# Side-chain changes in a nanobody designed against a glyoxalase-family protein

The target is a glyoxalase/bleomycin resistance protein/dioxygenase from Alphaproteobacteria.

Target sequence: MPIQKLDHVNVRTTDLDTMIGFCERILGLKKGRRPGFDFPGAWMYAGDQAIVHLVGASEKLAEYRPDQQLEHYALSATGLADFLAHLRAEKVAYYCRVLPDFGIRQVNIFDPDGNHLHIDFPADEEADLSDYDGAS

Starting nanobody, numbered sequentially along the chain: QVQLVESGGGLVQAGGSLRLSCAASRSIAGIYNMGWYRQAPGKQRELVADILNDGDTGYADSVKGRFTIARDNAKNTAYLQMNSLKPEDTAVYYCNAVLKKRGLEFLWGQGTQVTVSS

Modelled complex:
């Protein structure tokens, strides 16, 4: 029975509204249908798939460690130059990587809770890959 | 507080080699990515190469095959071996480090001049 795809990631947060806002404004995901769980949460959709499941947590989460075993997750997209302009307009810091052997250009960002993710774009999409520290 | 110290720049004839080094002024936990950018007069700063703490490397198309990046994680030091240098490689080279602490923090060196003469 072969695995077909990664279906979703589940992300706990003590500030659900801020994380929903990040998924919507920065990633362009949409909050959508969710089962009637008895705990706070949101399912964030890319098209008809809920690819990020947010879970509200009332208790203090573990301290961030830079060497966590689940270090990041990744999404695929098109429109690299427009996305970088969007990140600058929203003052979201990023750095880019070029991986020509894999045919991708990466944009690396962190969500409001400090989780690492990157968005992978086709290598033939040209853009100014200078990093941005979020300040200007 | 923490600064990056570059060394190894200079003047070299076309076809020659240089090796750049970049070290943090003290050990830092959470240095995730180290690399180099370069900026020639009148041009935008461009990404040259980077290397993650696990050794994964990335290169700009213009330098792939000629430049090699490496790092020593115990010393928080990155190295850029530049071979087959061309006049077009003339620029100020800036070392960069990305710290992963609940977000991105960038450290930048002061830059080192590389001049490739024909």
């Amino acid at each position: 029975m072969p695995i077909q795809k990664l279906d979703h990631v589940n992300v706990r947060t003590t500030d659900l509204d801020t994380m929903i806002g990040f998924c919507e404004r920065i990633l362009g995901l949409k909050k959508g249908r969710r089962p009637g769980f008895d705990f706070p949460g949101a399912w964030m959709y890319a098209g008809d798939q809920a690819i990020v499941h947010l879970v509200g947590a009332s208790e203090k989460l573990a301290e961030y460690r830079p060497d966590q075993q689940l270090e990041h997750y990744a999404l695929s997209a098109t429109g690299l130059a427009d996305f970088l302009a969007h990140l600058r307009a929203e003052k979201v810091a990023y750095y880019c990587r070029v991986l020509p052997d894999f045919g991708i250009r990466q944009v690396n960002i962190f969500d409001p809770d400090g989780n690492h993710l990157h968005i992978d774009f086709p290598a033939d999409e040209e853009a100014d890959l200078s990093d941005y520290d979020g300040a200007s | 507080q923490v600064q990056l110290v570059e060394s190894g720049g200079g003047l070299v004839q076309a076809g020659g080699s240089l090796r750049l080094s970049c070290a943090a002024s003290r050990s830092i936990a959470g240095i995730y990515n180290m690399g180099w950018y370069r900026q020639a007069p009148g041009k935008q700063r461009e990404l040259v190469a980077d290397i993650l703490n696990d050794g994964d490397t990335g290169y700009a198309d213009s330098v792939k095959g000629r430049f090699t990046i490496a790092r020593d994680n115990a010393k928080n030091t990155a190295y850029l071996q530049m071979n087959s240098l061309k006049p077009e490689d003339t620029a100020v080279y800036y070392c960069n480090a990305v710290l992963k602490k609940r977000g991105l923090e960038f450290l930048w060196g002061q830059g080192t001049q590389v001049t490739v003469s024909s």

Every structure and outcome here is predicted, and none comes from measurement.

## Glycine 103 to isoleucine

Binder Gly103, in CDR3, has no assignable contacts, because the starting nanobody cannot be placed reliably on the target. Changing it to isoleucine is computed to be unfavorable. The placement remains uncertain, so contacts offer no explanation, and glycine stays.

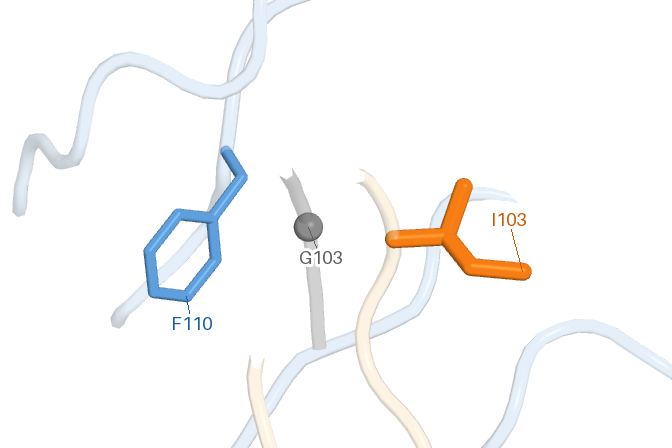
Glycine 103 to isoleucine, with the old residue in gray, the new one in orange and target Phe110 in blue. In every panel, a dashed line is a polar contact in that particular model; the text counts only contacts that most of the models share.

## Asparagine 33 to arginine

Binder Asn33, in CDR1, likewise has no defined partners. With arginine here, predicted affinity increases greatly, making this the best design so far.

Arg33 lies against target Tyr95, hydrogen-bonds to the Cys96 backbone and forms a salt bridge with Asp131, despite the nearby positive charge of target Arg97. Its reach plausibly helps this nanobody settle into one orientation.

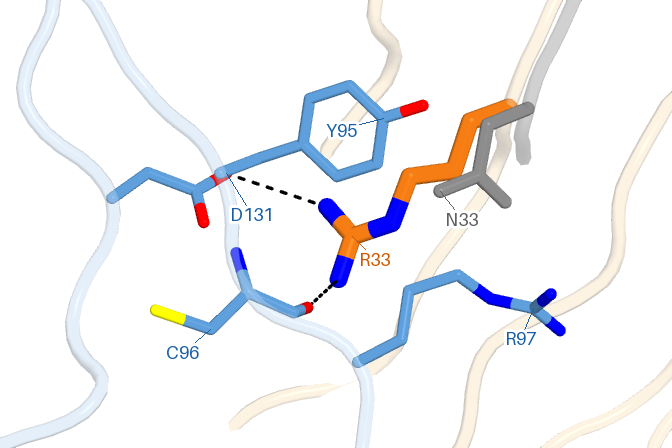
Asparagine 33 to arginine, with target Tyr95, Cys96, Arg97 and Asp131.

## Asparagine 53 to lysine and leucine 104 to methionine

In CDR2, Asn53 has no lasting contact, while CDR3 Leu104 rests on target Ala93, Tyr94, Tyr95 and Phe110. The design with lysine and methionine in their places comes out ahead in the prediction, and both changes are kept.

Lys53 pairs with target Asp67. Met104 retains the leucine's partners and also reaches target Asn108 and Ile109, while binder Arg102 meets target Tyr64. The charge pair, the wider packing or both could be responsible.

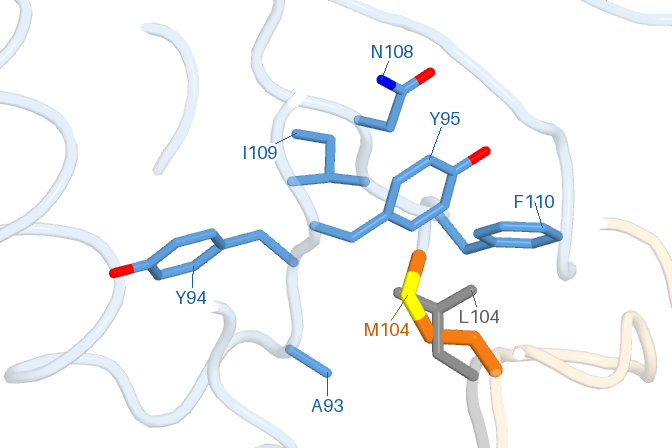
Leucine 104 to methionine, with target Ala93 to Tyr95 and Asn108 to Phe110.

## Lysine 100 to valine

Binder Lys100, in CDR3, touches target Pro66 and Phe110, hydrogen-bonds to the Pro66 backbone and forms a salt bridge with Glu71. The valine design underperforms in silico, so lysine stays.

Val100 keeps only Phe110. Binder Tyr32 also loses its packing against target Glu71 and His116, and binder Arg102 leaves target Tyr64. Valine is probably too short to replace what lysine provides.

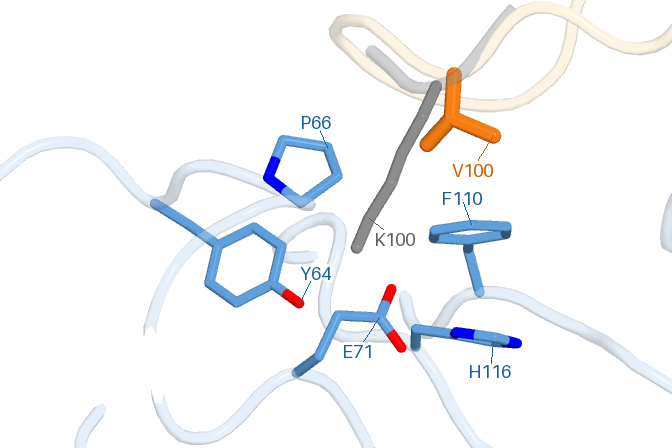
Lysine 100 to valine, with target Tyr64, Pro66, Glu71, Phe110 and His116.

## Phenylalanine 106 to aspartate

Phe106 of CDR3 lies along the target loop formed by Asp131, Tyr132 and Asp133. When it becomes aspartate, predicted affinity decreases sharply, and the change is dropped.

The nanobody no longer has a reliable placement. Removing a broad ring and bringing negative charge toward two target aspartates are both likely costs.

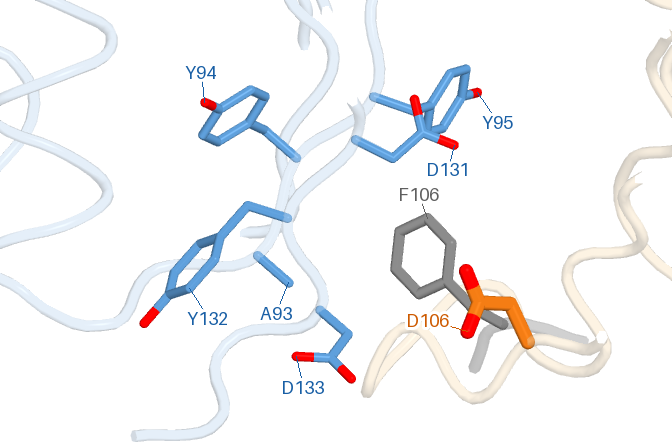
Phenylalanine 106 to aspartate, with target Ala93 to Tyr95 and Asp131 to Asp133.

## Arginine 33 to asparagine

In the best design so far, binder Arg33 contacts target Tyr95 and the Cys96 backbone, close to Arg97. Restoring asparagine leaves predicted affinity about the same, and arginine is retained.

Asn33 keeps the Tyr95 contact, losing both the hydrogen bond and the like-charge pairing, effects that may cancel. With Lys53 and Met104 present, the binder apparently no longer depends on this arginine.

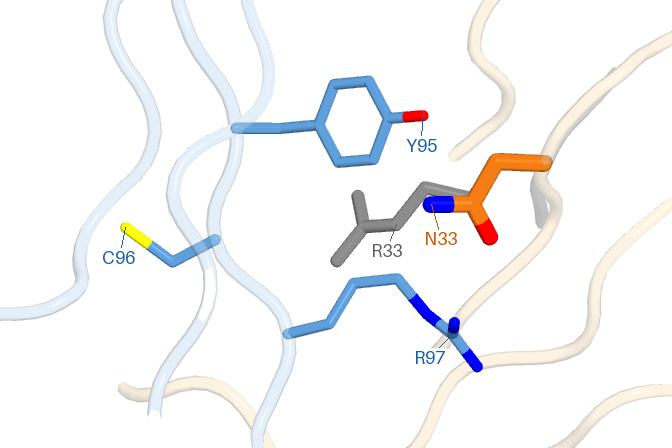
Arginine 33 to asparagine, with target Tyr95, Cys96 and Arg97.

## Aspartate 56 to alanine

Asp56, in CDR2, engages target Arg97 through a salt bridge and a backbone hydrogen bond. The change to alanine is computed to be roughly neutral and is not adopted.

Only the backbone bond survives, suggesting that this salt bridge adds little. Charge pairs often barely repay the cost of shedding water.

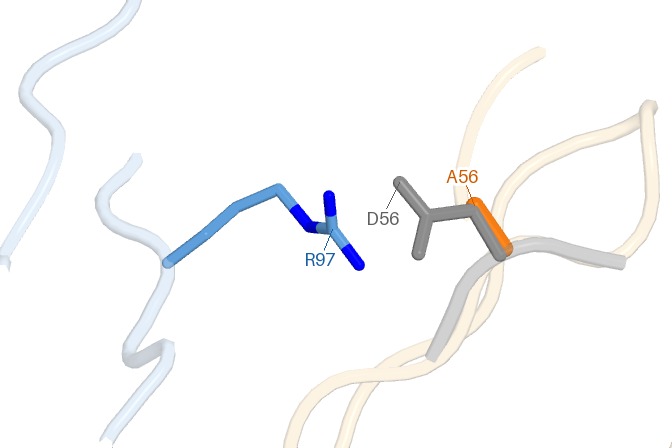
Aspartate 56 to alanine, with target Arg97.

## Methionine 104 to threonine

Binder Met104 spans two stretches of the target, Ala93 to Tyr95 and Asn108 to Phe110. With threonine, the design comes out far behind in the prediction, so methionine remains.

Thr104 merely grazes target Asp133, and binder Arg102 loses target Tyr64. A short, polar side chain seems unable to cover this largely hydrophobic patch.

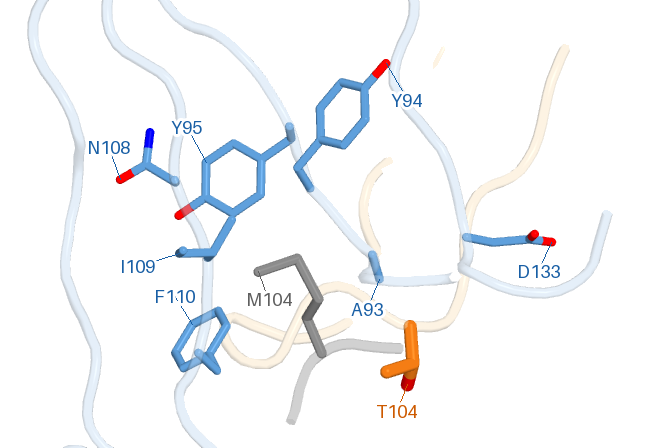
Methionine 104 to threonine, with target Ala93 to Tyr95, Asn108 to Phe110, and Asp133.

## Aspartate 56 to glutamate

Glutamate lengthens binder Asp56, a partner of target Arg97, while preserving its charge. The design performs about level with the best so far in silico, and aspartate stays.

Glu56 holds the salt bridge but loses the backbone hydrogen bond. Together with the alanine result, this suggests that neither interaction is individually essential.

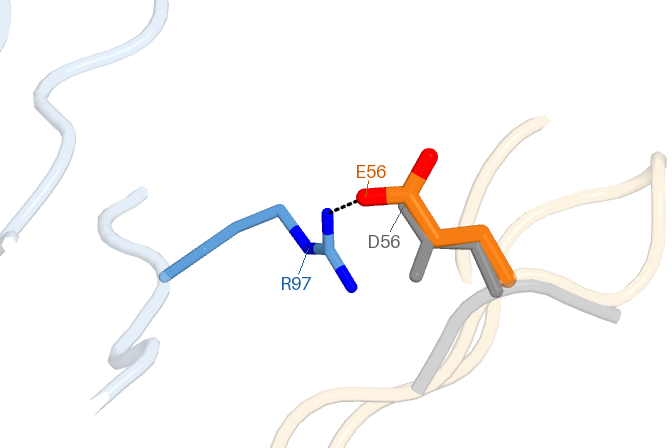
Aspartate 56 to glutamate, with target Arg97.

## Tyrosine 59 to asparagine and phenylalanine 106 to asparagine

Tyr59 of CDR2 shares a backbone-to-backbone hydrogen bond with target Val98, and binder Phe106 covers target Asp131 to Asp133. Changing both to asparagine is computed to be unfavorable, and neither change is kept.

Asn59 only brushes target Val98 and Pro100, as Asn106 does Tyr132 and Asp133. Binder Gln44 gains a hydrogen bond to target Asp128, but binder Asp61 and Met104 lose target Pro100 and Ile109, respectively. Looser contact at either changed site could explain the decline.

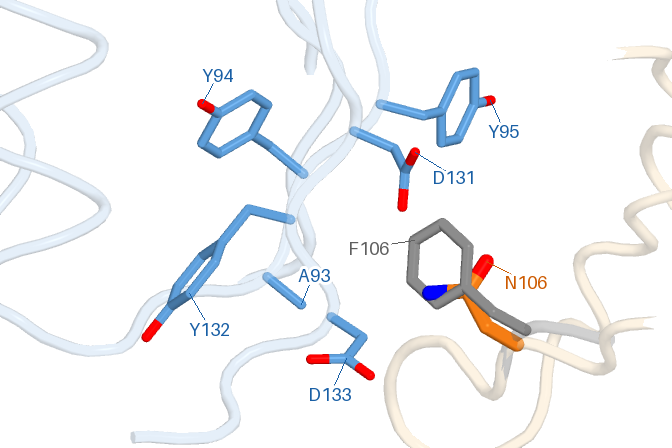
Phenylalanine 106 to asparagine, with target Ala93 to Tyr95 and Asp131 to Asp133.

## Lysine 100 to phenylalanine

Phenylalanine replaces binder Lys100, which contacts target Pro66, Glu71 and Phe110. Predicted affinity is essentially unchanged, and lysine is carried forward.

The ring sits against target Tyr95, Phe110 and His116, while the lysine's polar bonds and binder Arg102's contact with target Tyr64 disappear. Aromatic packing appears to compensate where the smaller valine cannot.

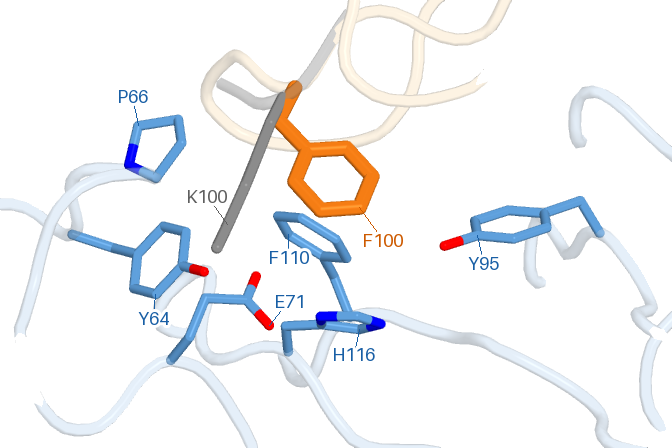
Lysine 100 to phenylalanine, with target Pro66, Glu71, Tyr95, Phe110 and His116.

## Arginine 33 to proline and phenylalanine 106 to methionine

Binder Arg33 touches target Tyr95 and Cys96, while binder Phe106 lines target Asp131 to Asp133. The design with proline and methionine underperforms badly in silico and is set aside.

Pro33 keeps only Tyr95, and Met106 touches target Tyr95, Asp131 and Asp133 but not Tyr132. Binder Asp50, Tyr59 and Asp61 lose contacts with target Arg97, Val98 and Pro100. Proline may distort CDR1, or the missing ring may matter; the effects cannot be separated.

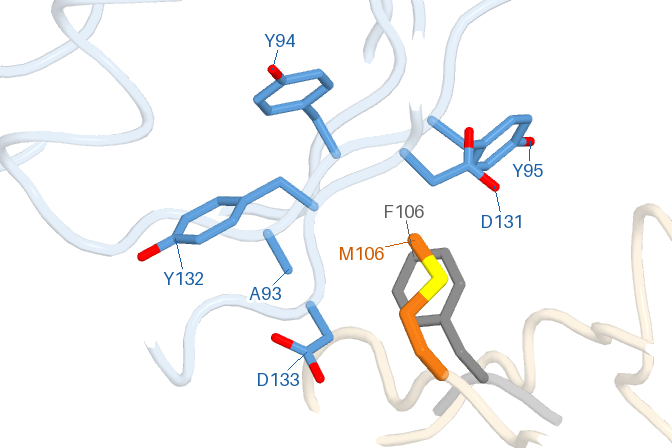
Phenylalanine 106 to methionine, with target Ala93 to Tyr95 and Asp131 to Asp133.

## Glycine 58 to tyrosine

Gly58, in CDR2, skims the target strand at Arg97, Val98 and Leu99. Tyrosine here is computed to be strongly unfavorable, so glycine stays.

Tyr58 leans on target Arg97, and binder Asp50 loses its packing there. Binder Arg33 and Arg45 lose hydrogen bonds to target Cys96 and Ser130, although binder Arg102 gains one to target Gly114. The bulky ring probably pushes the surfaces out of register.

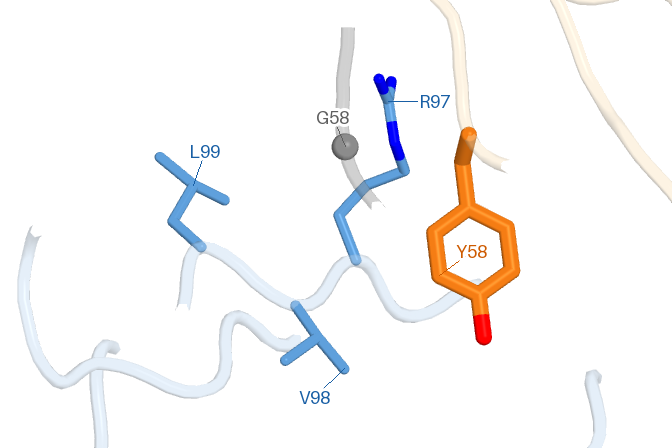
Glycine 58 to tyrosine, with target Arg97, Val98 and Leu99.

## Tyrosine 32 to histidine and tyrosine 59 to serine

Tyr32 of CDR1 touches target Glu71 and His116, hydrogen-bonding to the former, while binder Tyr59 bonds to the backbone of target Val98. With histidine and serine, predicted affinity increases greatly, and this becomes the best design so far.

His32 keeps His116 and trades Glu71 for packing and a hydrogen bond with target Tyr95. Ser59 preserves the backbone bond. The smaller residues may fit more comfortably, but neither can be credited alone.

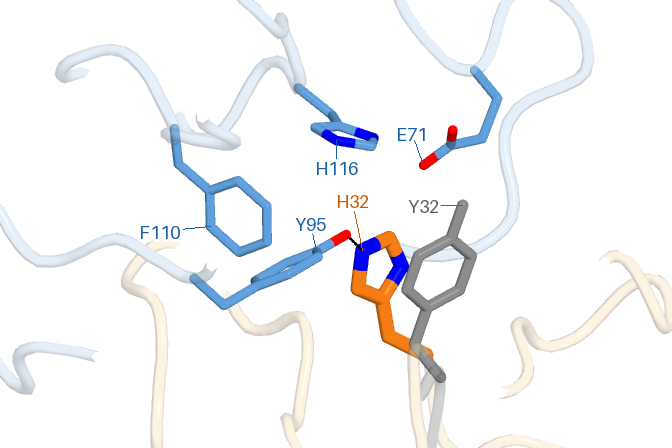
Tyrosine 32 to histidine, with target Glu71, Tyr95, Phe110 and His116.

## Lysine 53 to arginine and glycine 58 to tyrosine

Binder Lys53 pairs with target Asp67, and binder Gly58 lightly touches target Arg97 to Leu99. With arginine and tyrosine, the design comes out far behind in the prediction and is discarded.

Arg53 exchanges the salt bridge for contact with target Pro66, and Tyr58 again meets Arg97, which loses binder Leu47. Despite new contacts with target Phe110, Asp113 and Asp131, the hydrogen bonds to Cys96 and Ser130 vanish again. Tyrosine alone causes a similar setback, so it is the likelier cause.

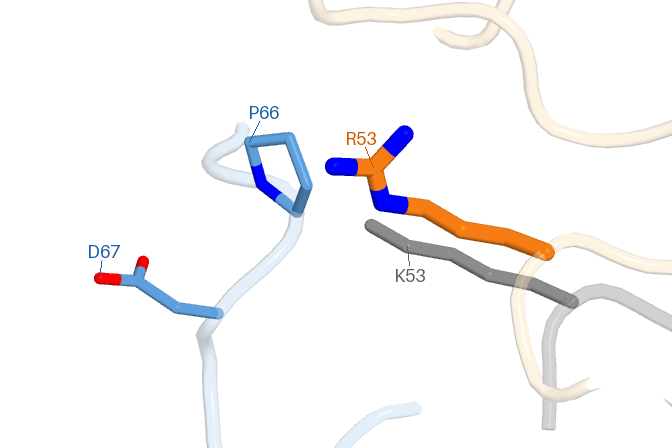
Lysine 53 to arginine, with target Pro66 and Asp67.

## The resulting design

The best design overall combines tyrosine 32 to histidine, asparagine 33 to arginine, asparagine 53 to lysine, tyrosine 59 to serine and leucine 104 to methionine. It far outperforms the starting nanobody in silico, with a confidently predicted interface.

Final sequence: QVQLVESGGGLVQAGGSLRLSCAASRSIAGIHRMGWYRQAPGKQRELVADILKDGDTGSADSVKGRFTIARDNAKNTAYLQMNSLKPEDTAVYYCNAVLKKRGMEFLWGQGTQVTVSS

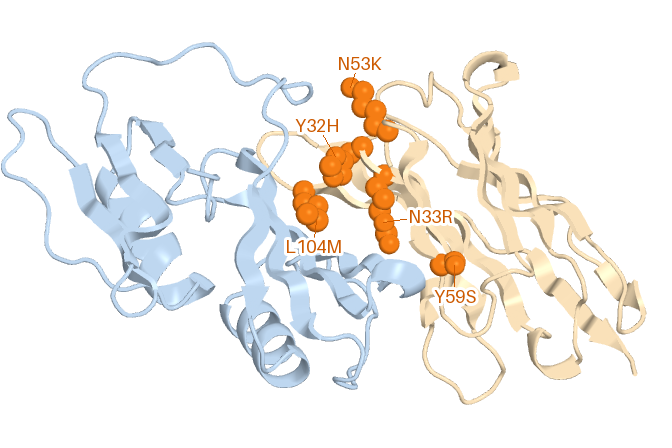
The whole complex, with the target in pale blue, the binder in pale orange and the changed side chains as orange spheres.

## What this target wants from a binder

The predictions favor a long hydrophobic side chain at binder position 104, covering target Tyr95 and Phe110, and phenylalanine at 106, along target Asp131 to Asp133. Binder position 100 does similarly well with lysine or phenylalanine, suggesting that it needs reach more than charge.

They also favor two pairs of binder residues whose members are not assessed separately: Met104 with Lys53, which faces target Asp67, and His32 with Ser59, which hydrogen-bond to target Tyr95 and Val98. Binder Arg33 helps the starting design greatly but is later replaceable by asparagine, and position 56 tolerates alanine or glutamate.

The changes to avoid, as modelled, are bulk at binder Gly58, short polar or acidic residues at 104 or 106, valine at 100, and proline at 33 combined with methionine at 106.